# Recognition of serine acetyltransferase by a minibinder

The target is bacterial serine acetyltransferase.

Target sequence: MEAVEMLVRLRLRPGIGRVANAALHVLGVDFPASVRVGPGLALPHGAVGLVVHEDTVIGANVKIYQGVTIGRSDTHLTGARADGGRVVVEDDVVIGAGAVVLFRSGSTTTIGRGAVVGANAVVLRSVPPGEIWAGNPARPTRRTGPSS

Starting binder: SDDDEFDFDEDDFAAVMEDLNDEFGIDDEEDRKLVRRLWEALKAYSKPRRQRGAGSPEYRKELARLEAALKEVIFEFLEVLLKKFEEKERRSS

Co-folded model of the target and the binder:
Amino acid sequence: MEAVEMLVRLRLRPGIGRVANAALHVLGVDFPASVRVGPGLALPHGAVGLVVHEDTVIGANVKIYQGVTIGRSDTHLTGARADGGRVVVEDDVVIGAGAVVLFRSGSTTTIGRGAVVGANAVVLRSVPPGEIWAGNPARPTRRTGPSS
Amino acid sequence: SDDDEFDFDEDDFAAVMEDLNDEFGIDDEEDRKLVRRLWEALKAYSKPRRQRGAGSPEYRKELARLEAALKEVIFEFLEVLLKKFEEKERRSS
Repeated sequence: MEAVEMLVRLRLRPGIGRVANAALHVLGVDFPASVRVGPGLALPHGAVGLVVHEDTVIGANVKIYQGVTIGRSDTHLTGARADGGRVVVEDDVVIGAGAVVLFRSGSTTTIGRGAVVGANAVVLRSVPPGEIWAGNPARPTRRTGPSS
Repeated sequence: SDDDEFDFDEDDFAAVMEDLNDEFGIDDEEDRKLVRRLWEALKAYSKPRRQRGAGSPEYRKELARLEAALKEVIFEFLEVLLKKFEEKERRSS
């Protein structure tokens, strides 16, 4: 278990949570209390620069590298027009360093089970399970192994 | 002192220590001293950073020093927590 992962676990505690949240901030990690997180979250390289939208749901055994942003694409909308939607990161997903994963208000972007988001990719729509997406905007990459 | 303008008071510190004892069994004087060092480092880092003029090389150097010191104490503290967590897991298995 990495040190920053322990801080994420503590962020909800009534006493130590205030210290944990301050420590996360100093370490450059924005990980709101409202984010639901399954077991086995891995945050390599101290998660420096990680920003996670408050409505995000993260499944089991997910790995998220440093500098990742999970957020809303249509930030110019306010009030009821900006309501709803989230990013859902399913089990066994890997999100590469510096990737940006976005949802539109009212819509859900799902990173399917076992998917891989390449470093610095900009994901604007759901990624099917098991697929590897890269680039800006992110697109499926060619697979080089056996076909399923 | 006039420097004690921070949000953190002694009741907050007591609450932190109570949580740590409840969750990890951290209640000895060595651990209390470490948590106090972390507390003081957070306070120092949170002050307005206007030493020797904002934006100066001296200001940026001092800010970097405070951040580095705070990170060191944070990691030292987390090392203690992880050790206690591992001990708790062994007893539960």

Every structure and binding outcome described here is computed rather than measured.

## 1. F77Y and L78N

In the binder's third helix, F77 rests on target I16, and L78 on target A3 and L7. Binding after F77Y and L78N is predicted to be much weaker. No reliable complex emerges. Both edits bring polar groups to a nonpolar patch, which may be the cause. The starting design remains the running best.

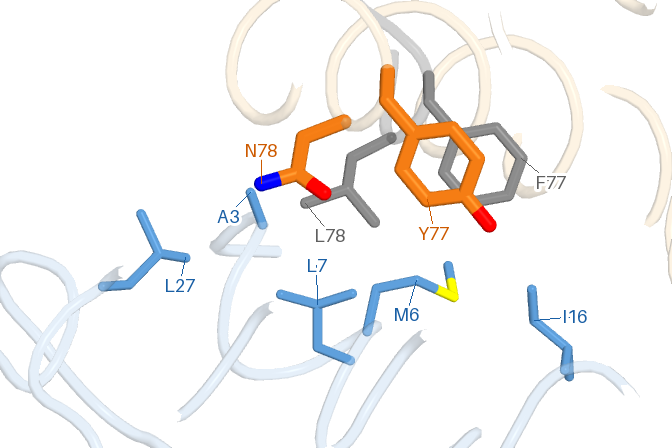
L78N and F77Y near target A3, L7 and I16, with old side chains gray, new ones orange and target residues blue. The close-ups each come from a single predicted structure, whose polar contacts are dashed; the text goes by what most predictions agree on, which may be fewer bonds.

## 2. E23D

E23, in the binder's first helix, forms a salt bridge with target R13. E23D is expected to leave the complex essentially unchanged. The shorter acid still reaches R13, suggesting that length matters little to this pairing. The edit is not kept.

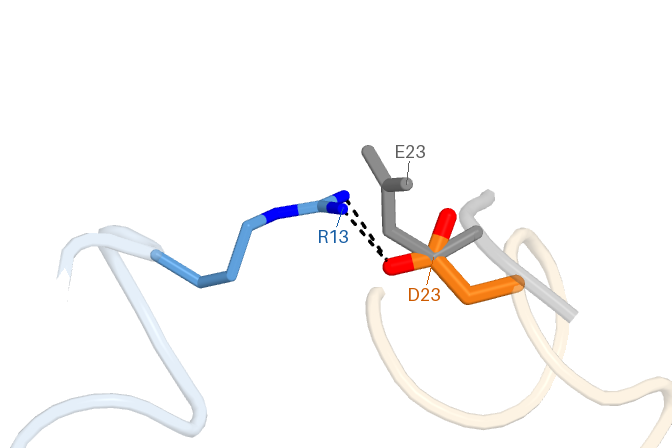
E23D beside target R13.

## 3. L81R

Binder L81, in the third helix, lies against target M6. The L81R mutant shows greatly diminished predicted binding and is dropped. The model finds no convincing placement, probably because a charged side chain suits this hydrophobic contact poorly.

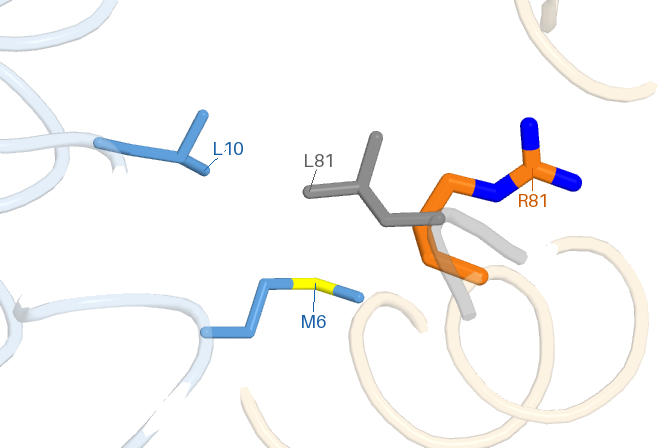
L81R near target M6 and L10.

## 4. E23V, I74N and F77Y

Binder E23 pairs with target R13, while I74 and F77 touch target A23 and I16. The expectation is that E23V, I74N and F77Y together weaken binding severely. The arrangement becomes uncertain, and the candidate is discarded. Added polarity on the third helix is a plausible cause, though no edit is isolated.

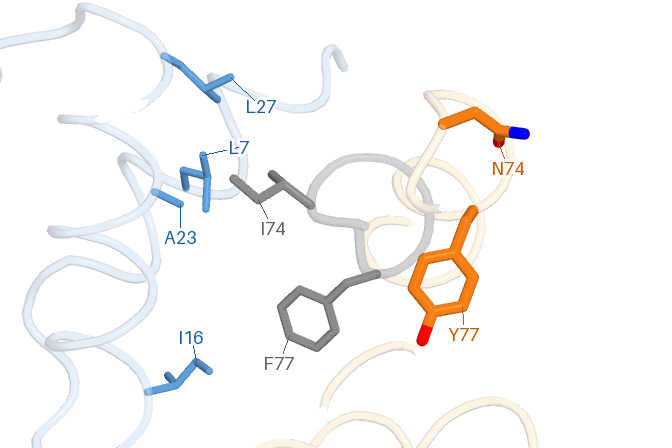
I74N and F77Y, laid onto the earlier pose, near target I16 and A23.

## 5. D19E, L42A and F85V

Binder D19, in the first helix, touches target G15 and I16 and hydrogen-bonds to their backbone. L42, in the second, grazes target V19 and A22; F85, in the third, covers target M1 and M6. Binding after these edits is predicted to be weaker.

E19 preserves the hydrogen bonds and reaches target P14, but A42 and V85 only brush target V19 and M6, respectively. Lost hydrophobic bulk seems the likelier cost. None is kept.

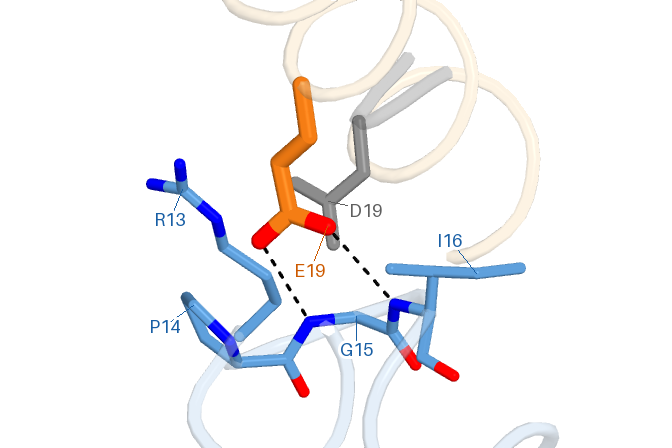
D19E with target R13, P14, G15 and I16.

## 6. D12W, V16F and Y45W

In the binder's first helix, D12 forms a salt bridge with target R18 and V16 touches target I16. Y45, in the second, meets target V26. The three edits are expected to leave binding about the same.

F16 spreads over target G15, I16 and V19, and W45 over target A22, H25 and V26. However, W12 gives up the salt bridge, and binder L78 loses target A3. Gains and losses may cancel; the running best stands.

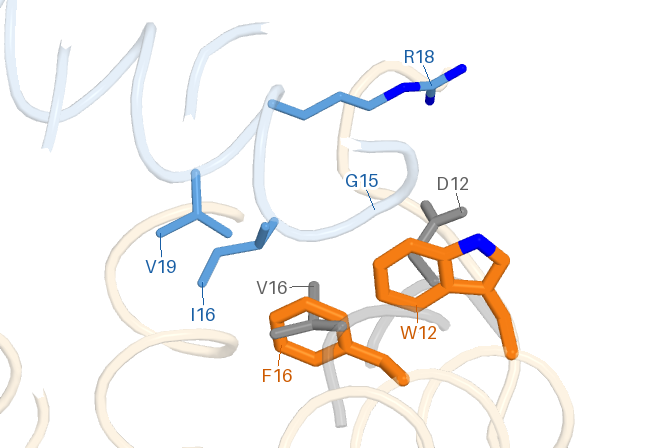
V16F and D12W near target G15, I16, R18 and V19.

## 7. E23K and F75W

Binder E23 pairs with target R13, and F75, in the third helix, contacts target L27. The double mutant's predicted binding is sharply diminished. No dependable pose remains, and both edits are dropped. Lysine may repel R13, or tryptophan may be too large for its site.

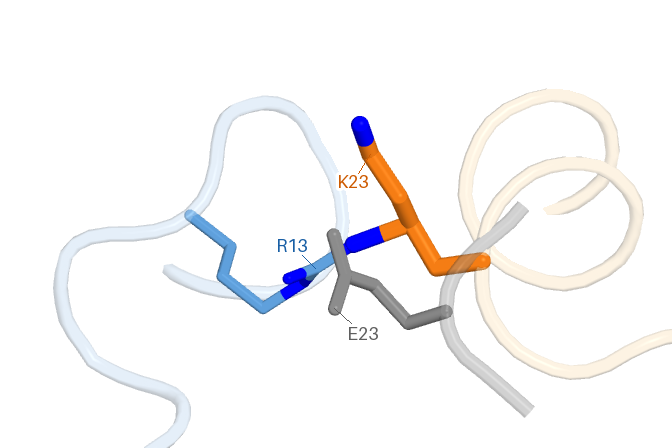
E23K beside target R13.

## 8. E23L

This candidate replaces only binder E23, the salt-bridge partner of target R13. The prediction is that E23L strengthens binding. Leucine packs against R13, whose hydrocarbon stem plausibly makes a better partner than its charge at this spot. Since aspartate changes little, and valine and lysine come only with other edits, this reading fits the earlier candidates. E23L enters the running best.

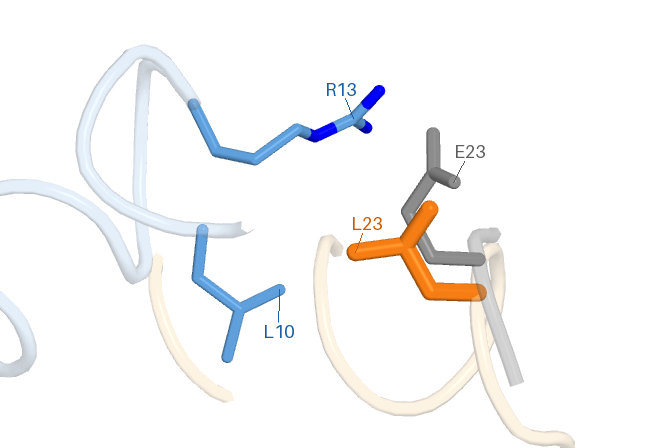
L23 replacing E23 near target L10 and R13.

## 9. V16A, K33A and L78A

Binder V16 touches target I16, and L78 touches target A3 and L7; K33, in the second helix, has no lasting target contact. Binding after the three alanine edits is predicted to be about the same.

A16 retains its contact, A33 still has none, and A78 keeps only target A3. Binder L42 and L81 pick up target A22 and M6, perhaps compensating. Position 78 apparently tolerates a small nonpolar residue, but the edits are not kept.

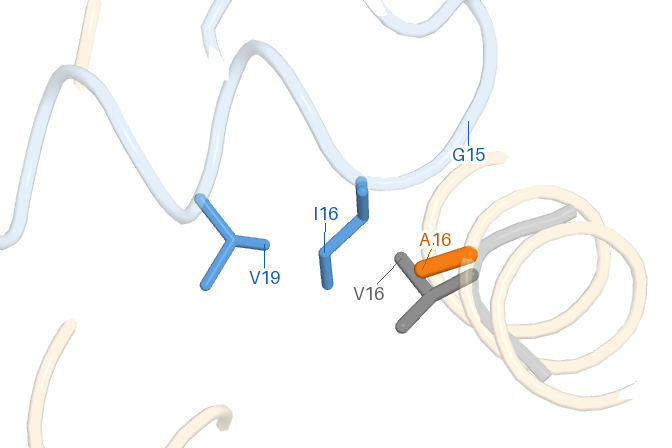
V16A near target G15, I16 and V19.

## 10. D12E and I74F

Binder D12 pairs with target R18, while I74 sits against target A23 and V26. These edits are expected to weaken the complex greatly. No trustworthy pose is found, and both are dropped. Because glutamate preserves the charge, crowding by the phenyl ring is the more natural suspect, though unproven.

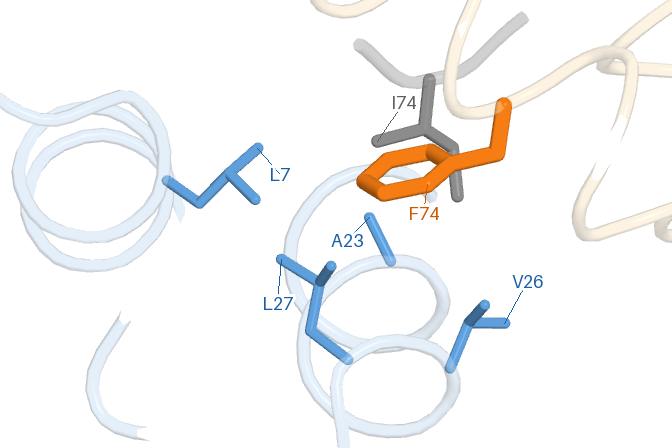
I74F near target L7, A23, V26 and L27.

## 11. F8Y and D12Y

F8, in the binder's opening loop, lies across target R18, V19 and A22; D12 forms its salt bridge with target R18. The double mutant has diminished predicted binding.

Y12 packs against R18 and hydrogen-bonds to the target's G15 backbone, but Y8 makes no stable contact and binder F6 loses target A22. A loosened loop and the missing charge pair may both contribute. Neither edit is kept.

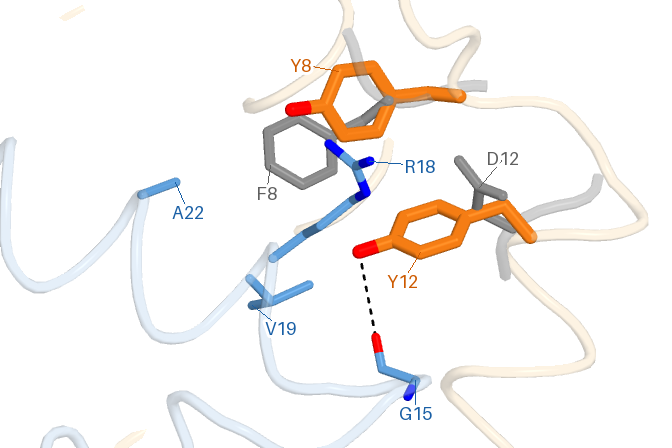
D12Y and F8Y near target G15, R18, V19 and A22.

## 12. D22N and L23F

Two first-helix binder residues meet target R13: D22 through a salt bridge, L23 through packing. The expectation is that D22N and L23F weaken binding.

F23 reaches target L10 as well as R13, but N22 disengages, and binder D19 loses its hydrogen bond to target G15. The extra packing seemingly cannot repay these polar losses. The running best is unchanged.

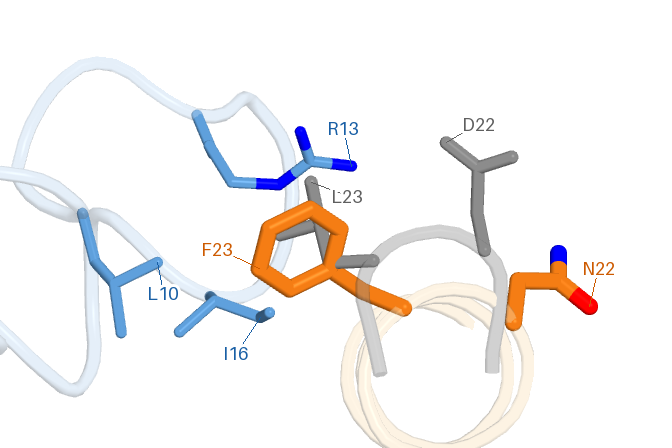
L23F and D22N near target L10, R13 and I16.

## 13. V16A and L82I

Binder V16 touches target I16, and L82, in the third helix, touches target M1, A3 and M6. Binding after V16A and L82I is predicted to be stronger.

A16 keeps its contact, I82 concentrates on M6, and binder L78 now reaches M6 too. The helices may seat more comfortably, but the contacts do not clearly explain the gain. Both edits join the running best.

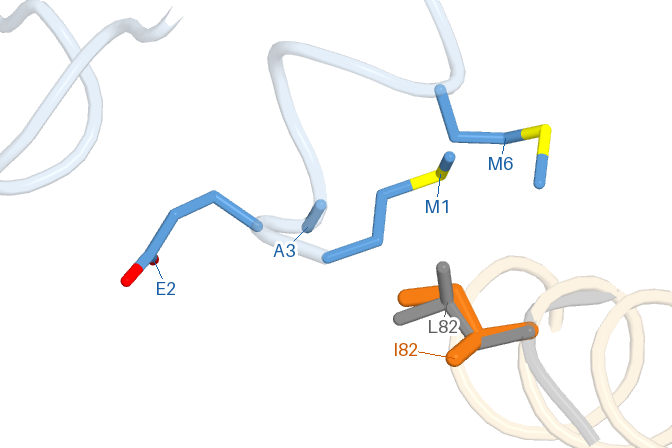
L82I near target M1, E2, A3 and M6.

## 14. D19E, L42F and F75Y

Binder D19 now forms a salt bridge with target R13 alongside its backbone hydrogen bonds to target G15 and I16. L42 touches target V19, and F75 touches target A3 and L27. The three edits are expected to strengthen the complex.

E19 keeps those polar bonds and adds target P14, F42 covers target V19, A22 and A23, and Y75 retains its partners. Binder F85 gains target R9, while binder D22, L38 and Y45 lose their hold on target R13, V19 and V26, respectively. Fuller packing at position 42 would fit the opposite result with alanine in candidate 5, although neither candidate isolates it. All three are carried forward.

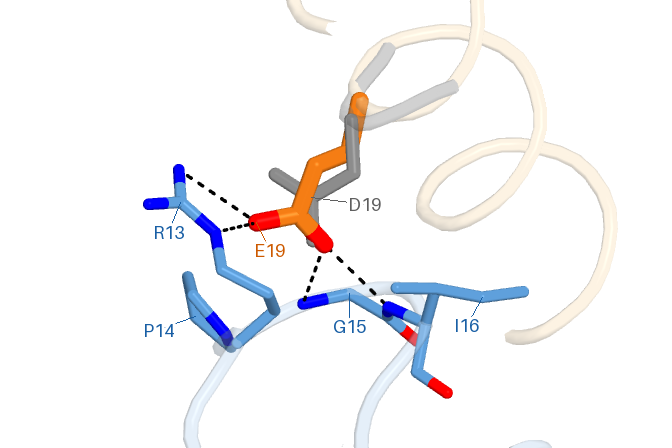
D19E beside target R13, P14, G15 and I16.

## 15. I74K

Binder I74 nestles against target A23 and V26. The I74K mutant shows heavily diminished predicted binding and is set aside. Its placement is unreliable. Together with the asparagine and phenylalanine candidates, this suggests a site that needs a nonpolar side chain of moderate size.

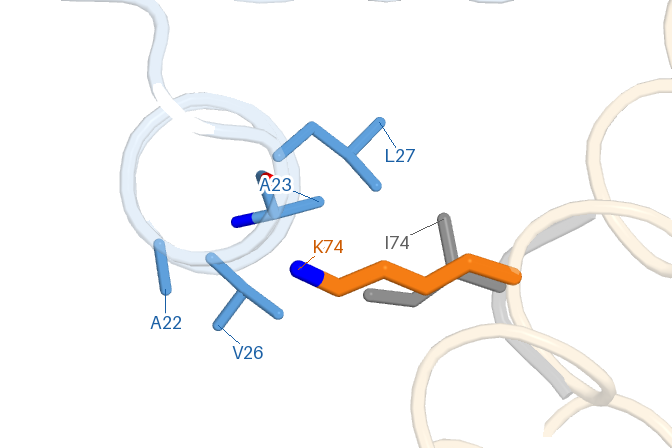
I74K, laid onto the earlier pose, near target A22, A23, V26 and L27.

## 16. L38D and K71R

Binder L38, in the second helix, only grazes target V19; K71, in the third, lies along target V26 and L27. The prediction is that L38D and K71R weaken binding greatly.

R71 keeps L27 and hydrogen-bonds to the V26 backbone, while D38 has no persistent target contact. These changes hardly explain so large a loss; aspartate may disturb the binder's own helix packing. Both edits are dropped.

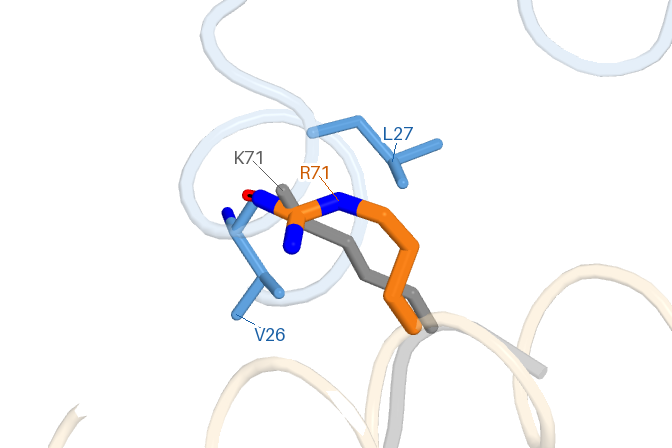
K71R beside target V26 and L27.

## 17. F8Y

Binder F8 spans target R18, V19 and A22. Binding after F8Y alone is predicted to be weaker.

Y8 still touches R18 and V19 and hydrogen-bonds to the V19 backbone, but loses A22. Binder E5 and F6 lose their packing against target H25, and F6 trades target V26 for V19. The hydroxyl appears to displace the loop, consistent with candidate 11. The edit is not kept.

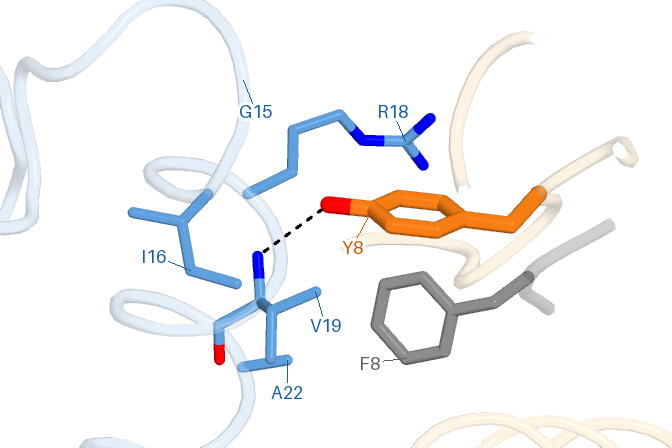
F8Y near target R18, V19 and A22.

## What the predictions favor

The best design is candidate 14, carrying V16A, D19E, E23L, L42F, F75Y and L82I. It is predicted to bind far better than the start, with a confidently modelled interface.

Final binder: SDDDEFDFDEDDFAAAMEELNDLFGIDDEEDRKLVRRLWEAFKAYSKPRRQRGAGSPEYRKELARLEAALKEVIYEFLEVLIKKFEEKERRSS

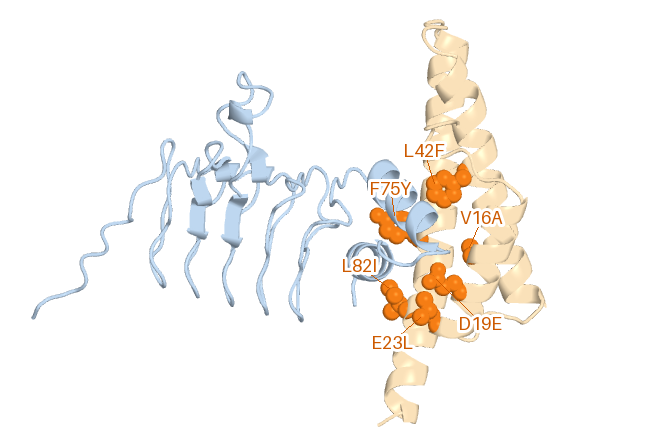
The final complex, with the target pale blue, the binder pale orange and side chains that differ from the start as orange spheres.

The predictions favor nonpolar coverage of the target's helices. Binder F24, L78, I82 and F85 gather around target M6; A16 and L20 meet target I16; W39 and F42 cover target V19; and I74 fits against target A23 and V26. In the binder's loop, phenylalanine is preferred to tyrosine at position 8, where F8 and neighboring F6 cover the target from R18 to V26.

Polar contacts are favored at particular places: an acid at binder position 19 for target R13 and the G15 and I16 backbone, and D12 for target R18, though neither is tested alone. At binder position 23, leucine is preferred to an acid.

The clearest thing to avoid is positive charge at binder positions 74 and 81. Evidence from combined edits also cautions against polar groups at 38, 74, 77 and 78, a bulky ring at 74, and shrinking 42 and 85 together. An added hydrogen bond or a broader contact does not by itself improve predicted binding, especially when neighboring packing is lost.